Editing an antibody Fv against a DUF4259 protein

The surface this antibody covers is mostly helical, with many acidic side chains, a small hydrophobic patch and a few basic residues. It belongs to a DUF4259 domain-containing protein from Chitinophagaceae. Nothing here has been assayed: the structures and all effects on binding are a model's predictions.

Target: MGSWGFTNFDNDTAQDFVAEVEEGGIDRIVSAIEVIKSIDEDAYLDSDLCAEALAAIEYIATAKGHMAEDFPEDAEDWVNAHKAQLQIIRGIVVKCQQAIDRIKNNSELKDLWEETEDFENWKKVLDDLNTRIS

Starting Fv: VH: QVQLVQSGAEVKKPGASVKVSCKASGYIFTHYALNWMRQAPGQGLEWMGWILAKFGQATYADKFQGRVTFTLDTSISTAYMELSRLRSDDTAVYYCARMTYHGVDAEENNIWGQGTLVTVSS VL: DVVMTQSPLSLPVTLGQPASISCRSSQSLVDIEGVTYFHWYLQKPGQSPQLLIYEASNRASGVPDRFSGSGSGTDFTLKISRVEAEDVGVYYCMQYYSSQRTFGQGTKLEIK

Folding the sequences together gives this model.
Amino acid sequence: MGSWGFTNFDNDTAQDFVAEVEEGGIDRIVSAIEVIKSIDEDAYLDSDLCAEALAAIEYIATAKGHMAEDFPEDAEDWVNAHKAQLQIIRGIVVKCQQAIDRIKNNSELKDLWEETEDFENWKKVLDDLNTRIS
Amino acid sequence: QVQLVQSGAEVKKPGASVKVSCKASGYIFTHYALNWMRQAPGQGLEWMGWILAKFGQATYADKFQGRVTFTLDTSISTAYMELSRLRSDDTAVYYCARMTYHGVDAEENNIWGQGTLVTVSS
Amino acid sequence: DVVMTQSPLSLPVTLGQPASISCRSSQSLVDIEGVTYFHWYLQKPGQSPQLLIYEASNRASGVPDRFSGSGSGTDFTLKISRVEAEDVGVYYCMQYYSSQRTFGQGTKLEIK
Repeated sequence: MGSWGFTNFDNDTAQDFVAEVEEGGIDRIVSAIEVIKSIDEDAYLDSDLCAEALAAIEYIATAKGHMAEDFPEDAEDWVNAHKAQLQIIRGIVVKCQQAIDRIKNNSELKDLWEETEDFENWKKVLDDLNTRIS
Repeated sequence: QVQLVQSGAEVKKPGASVKVSCKASGYIFTHYALNWMRQAPGQGLEWMGWILAKFGQATYADKFQGRVTFTLDTSISTAYMELSRLRSDDTAVYYCARMTYHGVDAEENNIWGQGTLVTVSS
Repeated sequence: DVVMTQSPLSLPVTLGQPASISCRSSQSLVDIEGVTYFHWYLQKPGQSPQLLIYEASNRASGVPDRFSGSGSGTDFTLKISRVEAEDVGVYYCMQYYSSQRTFGQGTKLEIK
């Protein structure tokens, strides 16, 4: 996964995900979040899965009116067109919070950031996201 | 229009391997996970695991860990299940299924293949 | 692993009469928002399983309203108000709360 910063759209996987949401719609967003729960706590959680889930959760936050500063413009247009549908997804807030917690504390993405000077900044991004989807 | 079409029945000897295919159509293959189940004759359903089509990440049921492998060929929208070191109690119908669990599109999110009978006999 | 226990395993029913199938899980399948990670499937003779009831109580598209599901976190019930010939088959409960999905043993419904 190519990455140039610690925010949730500063990587190639998240940018590719934006295009896939245009094609696959809400199902693509929900699938990205739900897959995190499907992986055992003691199993390896790949960093690309983490990046997609965090990007998907940013879509949920944006639909709730809490858009990240670096949220892509064409993704913003898509969210505005689908806002009502995003707001009625059953149980999505709990799934988002569980995914954020798993990614932050037990994932390949956490292990990769833990070795850098940006680890605390990356954790703050995830904590902020968790607040914005609440 | 969403369809999962599986390969044909197989007869195998104990100790051999089998590879069952599941070809998807009518949806964007790489956007979903595929689940594998089996059903021994006169028995109930067993979940064997799933694979995410985009990244090839698989989760295996504990019972099958070490004997089953899920693979993909995304160029032809096809998933594969390979079960090794076959025993007679592996005789079953094997199913693939797309099983997304949110309720918005339940019928579109729960599509099963037709099943593949694998018979293991000496 | 989450154990799913169905009863009865065999259910002969007179046509037009009600039927009830029970499924019990070894742990709660409900999250803090009240979402229940539990489905009912029907496998008609010679067919692949099909989704019948999702999230414990919601009928899948095309399922008649004589089918209903309910649950209390560990105890789930599928009811058929008036059994018809087309309802013959094996009913399975399934949980997906755990990453290790599990099915109940199945309940074979037959017309007596």

HC and LC mark the antibody's heavy and light chains, each numbered sequentially, and residues without a prefix belong to the target. At the start, the heavy chain meets the acidic E20, E23, D27 and E52 and the hydrophobic V35, I39 and L49. The light chain covers K37, S38, D40 and the stretch from R90 to K95. Each round edits the baseline, the best design so far.

1. The round combines HC K54H/H102K/D105K. In the baseline, HC K54 forms salt bridges with E20 and E52, HC H102 hydrogen-bonds to D27 and touches V30, and HC D105 sits near the like-charged D27. In this variant, predicted recognition of the target is far poorer, and the edits are dropped. The model cannot place the antibody reliably. Losing the salt bridges may outweigh any relief of repulsion at D27, but no single edit can be blamed.

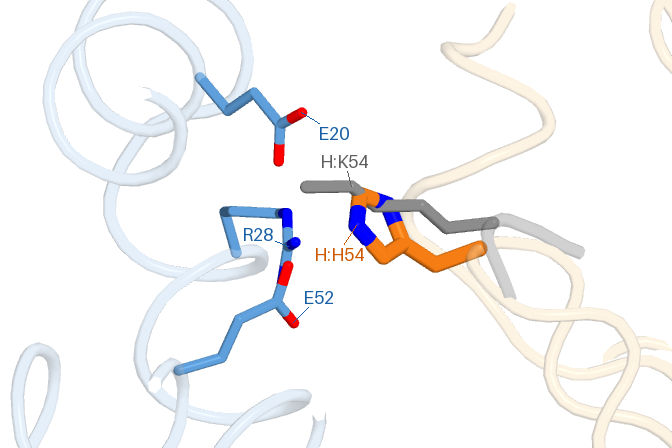
HC K54H overlaid on the baseline pose near E20, R28 and E52, with the old side chain gray, the new one orange and target residues blue. Here and below, any dashes link polar atoms that lie close in one sampled model; the description keeps to bonds found in a majority of the models.

2. HC Y101F removes the hydroxyl from a CDR-H3 tyrosine that only grazes E34. Relative to the baseline, it seems to leave modelled complex formation unaffected, and it is not kept. The phenylalanine rests against E34, suggesting that the hydroxyl contributes little.

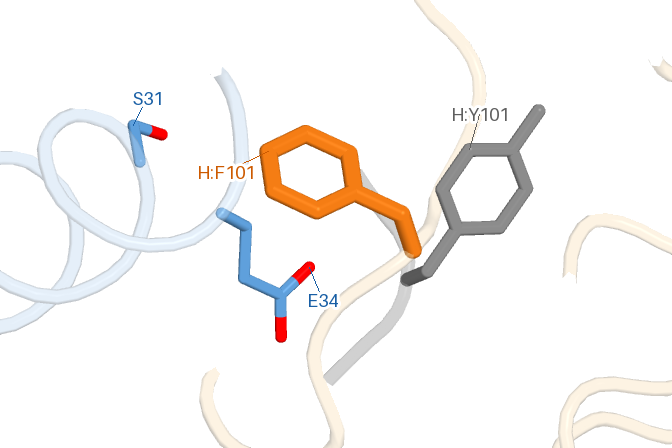
HC Y101F beside target S31 and E34.

3. HC N109K puts a positive charge at a CDR-H3 position that just reaches D27. The change seems to do nothing for predicted binding, so the asparagine stays. The lysine does form a salt bridge with D27, but the cost of shedding water and ordering a flexible side chain may cancel the gain.

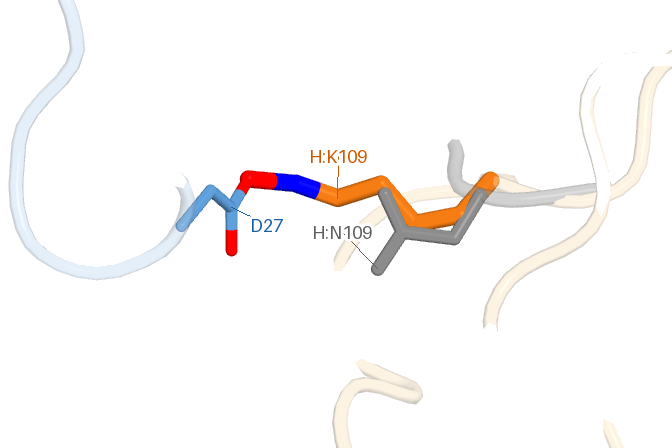
HC N109K beside target D27.

4. HC D105R comes with LC E33I/R101L. HC D105 lies near D27, LC E33 rests on G91 and V94, and LC R101 brushes S38. With these applied, binding is expected to be sharply reduced, and the baseline stands. No dependable structure emerges to show why. Both variants with a positive charge at HC 105 have fared badly, though each carries other edits.

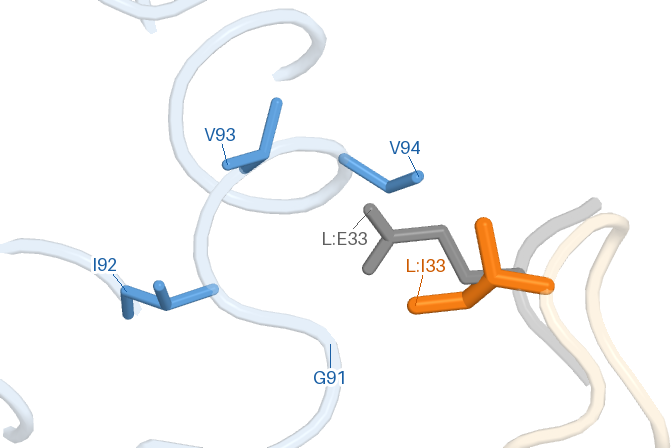
LC E33I beside target G91, I92, V93 and V94.

5. HC L52I reshapes a CDR-H2 side chain that sits against V35 and L49. With it, computed binding comes out about equal to the baseline, which keeps its leucine. Isoleucine touches the same residues, so this hydrophobic patch appears to accept either shape.

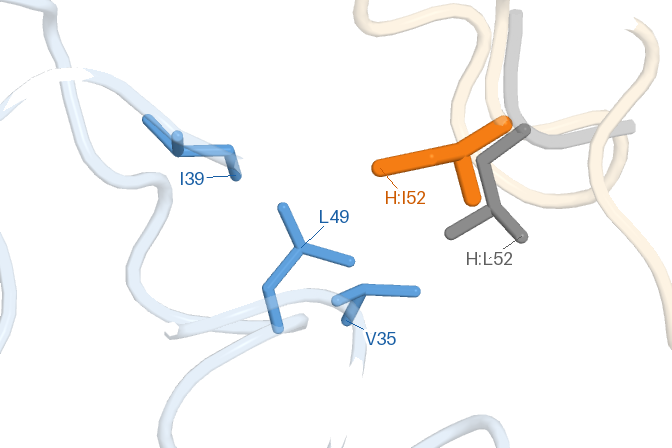
HC L52I among target V35, I39 and L49.

6. LC Y37I replaces a CDR-L1 ring that lies against K37 and K95. Predicted recognition of the target is much poorer in this variant, and the tyrosine is retained. The model finds no convincing arrangement of the complex. A broad aromatic face can support the long carbon chains of lysines, and the shorter isoleucine probably cannot do that job.

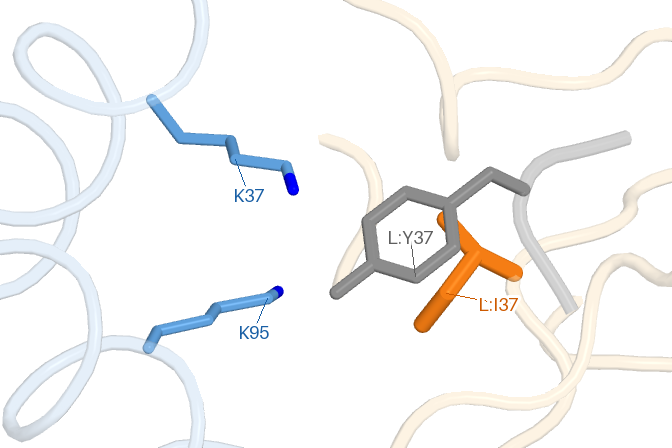
LC Y37I with target K37 and K95.

7. LC E33Y swaps the CDR-L1 glutamate on G91 and V94 for a ring. Compared with the baseline, it seems to leave predicted complex formation unchanged, and it is set aside. The tyrosine touches V94, Q97 and Q98, and LC D31 gains a hydrogen bond to Q98, while LC I32 loses V94 and LC S99 slips off S38. Gains and losses plausibly balance.

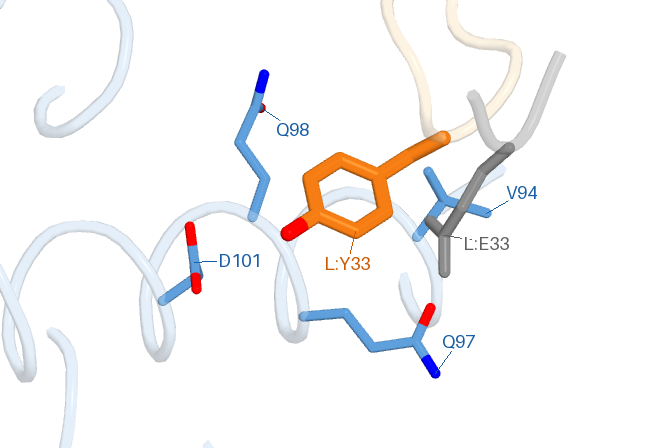
LC E33Y near target V94, Q97, Q98 and D101, with the old binder overlaid on the new pose.

8. HC H31F changes a CDR-H1 histidine that contacts E20 and R28. The change seems to help predicted binding, and it enters the baseline. Phenylalanine keeps both contacts and adds E23 and G24, probably because a larger, less polar ring fits the space that glycine leaves on the helix. Elsewhere, HC Q57 reaches I39 and HC T59 bonds to the S38 backbone, while LC Y37 loses K37.

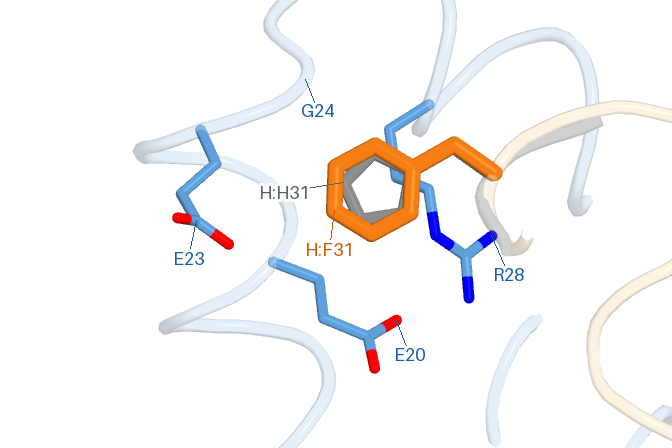
HC H31F with target E20, E23, G24 and R28.

9. HC F31E/Q57Y is paired with LC S99Y. HC F31 covers the patch around G24, HC Q57 touches I39 and L49 and bonds to the Y44 backbone, and LC S99 touches S38 and bonds to D40. With all three applied, binding is predicted to fall steeply, and none is kept. There is no trustworthy pose to inspect. A glutamate next to E20 and E23 could be repelled, and either tyrosine could disrupt a hydrogen bond.

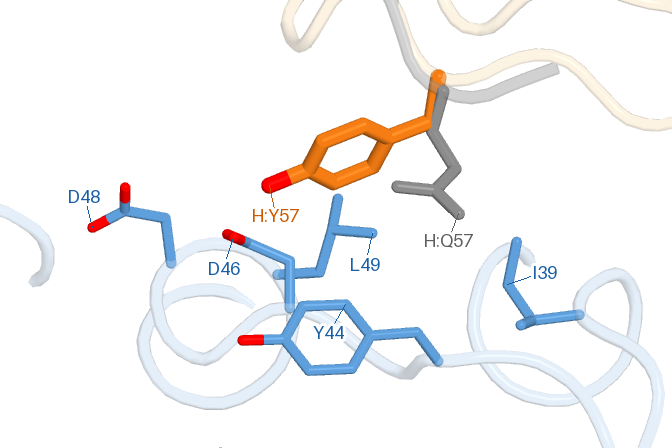
HC Q57Y overlaid on the baseline pose near target I39, Y44, D46, D48 and L49.

10. HC Y101V shrinks the tyrosine that now rests on E34. Modelled binding comes out level with the baseline, which is left as it is. Valine still reaches E34. Together with round 2, this suggests that neither the hydroxyl nor the ring is needed.

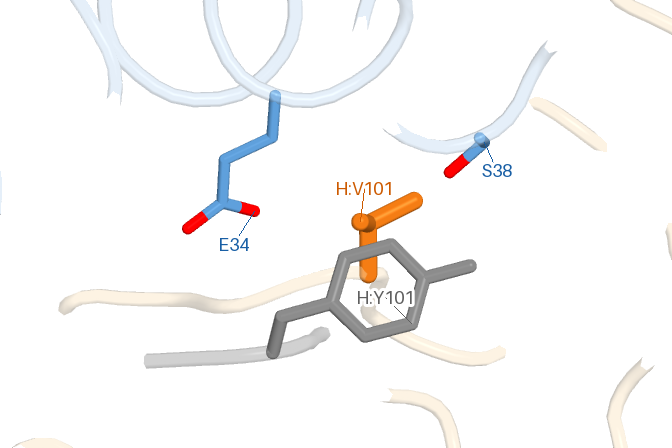
HC Y101V beside target E34 and S38.

11. LC N58W enlarges a CDR-L2 residue that skims R90. In this variant, predicted recognition is intact but no better, and the edit is not adopted. Tryptophan also only skims R90, so its bulk seems to go unused. New contacts from LC D31 to V94 and LC V35 to G91 bring no evident benefit.

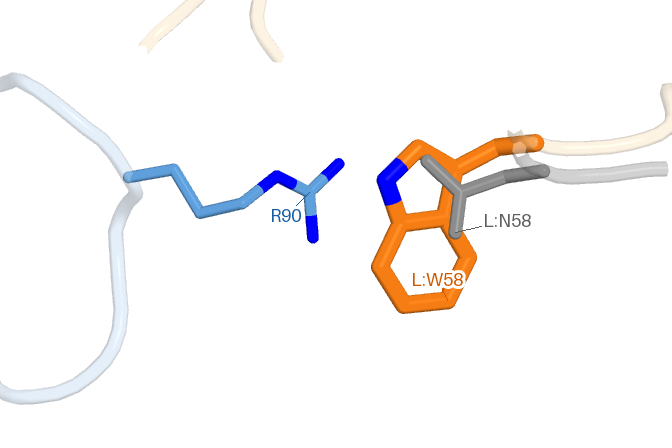
LC N58W beside target R90.

12. HC F55A removes a CDR-H2 ring that spans D48, L49 and E52. Relative to the baseline, it seems to disfavor complex formation in the model, so phenylalanine stays. Alanine reaches only L49. Contacts gained elsewhere, including HC K54 against E52, apparently fail to replace the surface the ring buries.

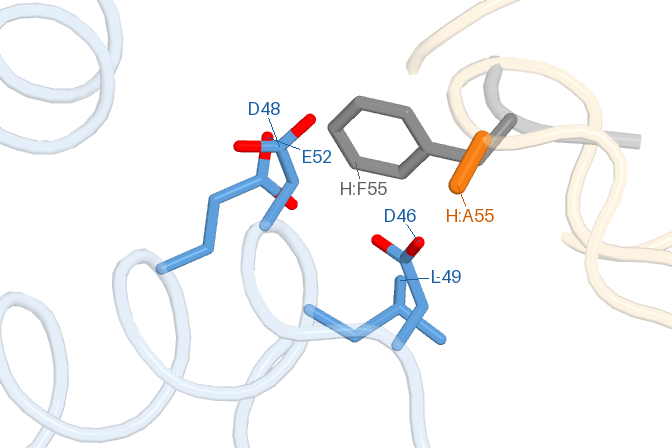
HC F55A with target D46, D48, L49 and E52.

13. HC Q57R adds length and charge where a CDR-H2 glutamine meets I39, L49 and the Y44 backbone. The change seems to help computed binding and is carried forward. Arginine keeps the I39 contact and the Y44 hydrogen bond, and adds a salt bridge with D46. That pairing likely outweighs the loss of its L49 contact and of the HC T59 bond to S38.

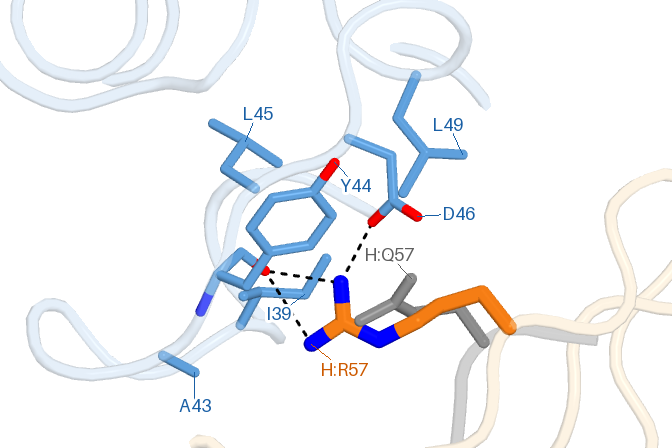
HC Q57R with target I39, A43, Y44, L45, D46 and L49.

14. HC N109F replaces an asparagine that now hydrogen-bonds to D27. With it applied, binding is predicted to be maintained, and the baseline does not change. Phenylalanine finds no lasting partner, HC H102 loses E34, and LC E33 loses its bond to the G91 backbone. Since lysine is also neutral here, the position probably contributes little.

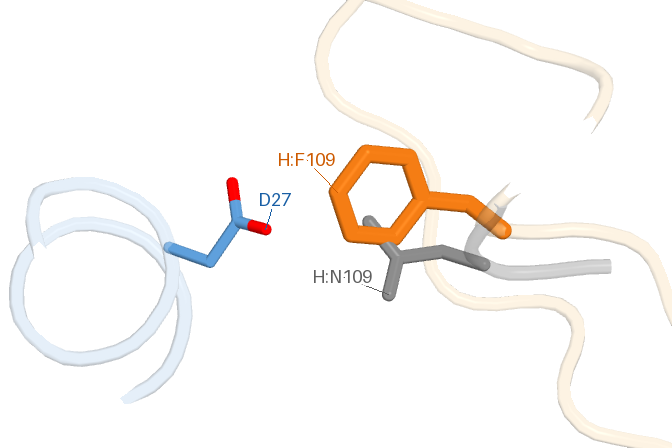
HC N109F beside target D27.

15. LC D31N neutralizes a CDR-L1 aspartate in glancing contact with G91. Predicted binding comes out far weaker than for the baseline, and the edit is discarded. Asparagine holds no stable contact, and the backbone hydrogen bond from LC Y97 to K37 disappears. The direct contacts do not explain so large a drop; the aspartate may help organize the light-chain loops.

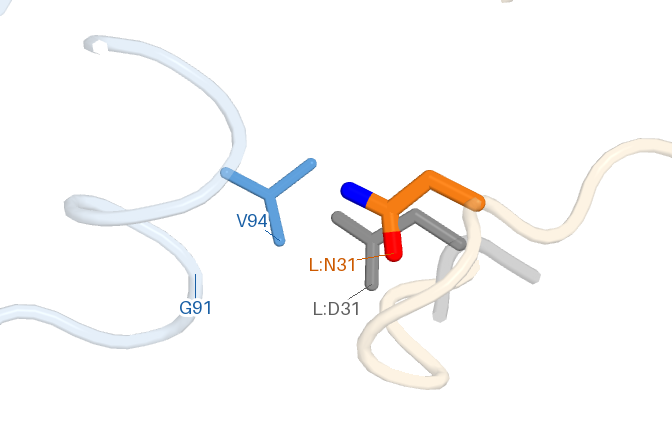
LC D31N near target G91 and V94.

16. HC Y32H/V104I comes with LC N58Y. HC Y32 leans on D27, HC V104 touches I26, and LC N58 has no consistent partner. In this variant, predicted recognition is better, and all three edits join the baseline. HC H32 only grazes D27, HC I104 settles on D27 and V30, and LC Y58 lies against R90. HC H102 gains a hydrogen bond to D27, and LC E33 shifts its backbone bond from G91 to V94. A closer fit around D27 and a ring against arginine may both contribute, but their effects cannot be separated.

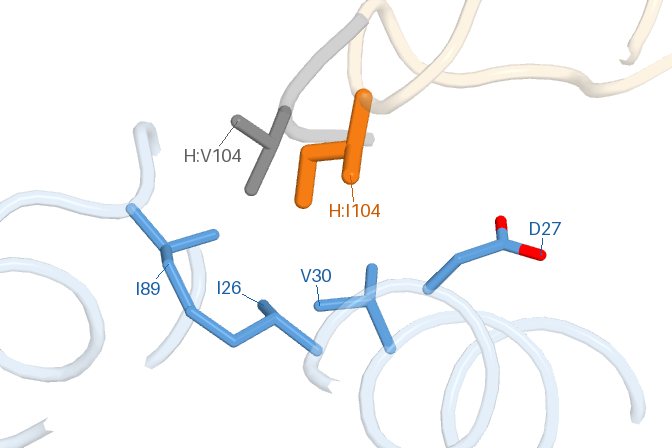
HC V104I with target I26, D27, V30 and I89.

17. LC E33Y returns, this time replacing a glutamate that touches G91 and V94 and bonds to the V94 backbone. Relative to this baseline, it seems to strongly disfavor modelled complex formation, and it is rejected. Tyrosine again meets V94, Q97 and Q98, and bonds to D101. Despite other gains, including a salt bridge from HC R98 to D27, HC I104 loses D27 and V30 and LC I32 loses V94. The ring may shift the antibody in a way that is harmless in round 7 but now undoes packing acquired since.

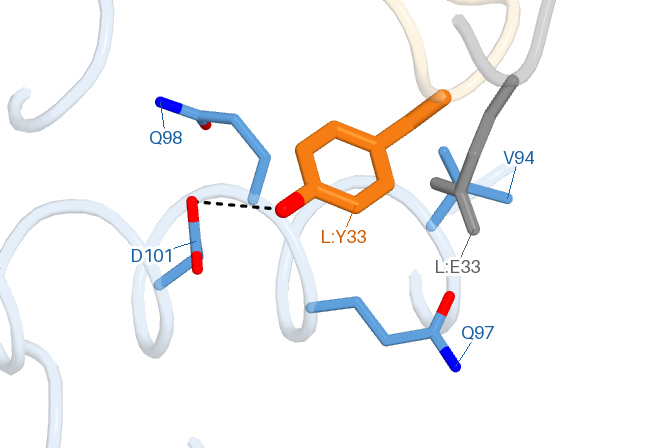
LC E33Y near target V94, Q97, Q98 and D101, with the old binder overlaid on the new pose.

The best design is the round 16 baseline, carrying HC H31F/Y32H/Q57R/V104I and LC N58Y. It is predicted to bind far better than the starting Fv, with a confidently modelled interface.

Final Fv: VH: QVQLVQSGAEVKKPGASVKVSCKASGYIFTFHALNWMRQAPGQGLEWMGWILAKFGRATYADKFQGRVTFTLDTSISTAYMELSRLRSDDTAVYYCARMTYHGIDAEENNIWGQGTLVTVSS VL: DVVMTQSPLSLPVTLGQPASISCRSSQSLVDIEGVTYFHWYLQKPGQSPQLLIYEASYRASGVPDRFSGSGSGTDFTLKISRVEAEDVGVYYCMQYYSSQRTFGQGTKLEIK

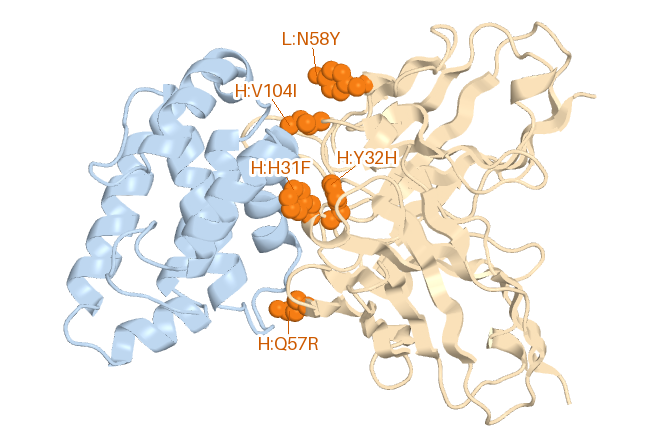
The final complex, with the target pale blue, the binder pale orange and side chains that differ from the start as orange spheres.

On the heavy chain, the predictions favor aromatic rings at HC 31, over E20, E23 and G24, and at HC 55, over D48, L49 and E52. They favor arginine at HC 57, where it pairs with D46 while holding the Y44 backbone, and accept leucine or isoleucine at HC 52. The best design also keeps HC K54 between E20 and E52, and places HC H102 and HC I104 on D27 and V30, although none of these is tested alone. HC 101 and HC 109 tolerate the replacements tried.

On the light chain, the predictions favor keeping tyrosine at LC 37, against K37 and K95, aspartate at LC 31 and glutamate at LC 33. LC E55 and LC Y58 meet R90, the latter supported only as part of a combined edit. The changes to avoid are trimming the rings at HC 55 or LC 37, neutralizing LC D31, and putting tyrosine at LC 33 in the refined interface. A new salt bridge to this acidic surface is not enough by itself: the added charge that helps in the model also keeps a hydrogen bond and hydrophobic packing.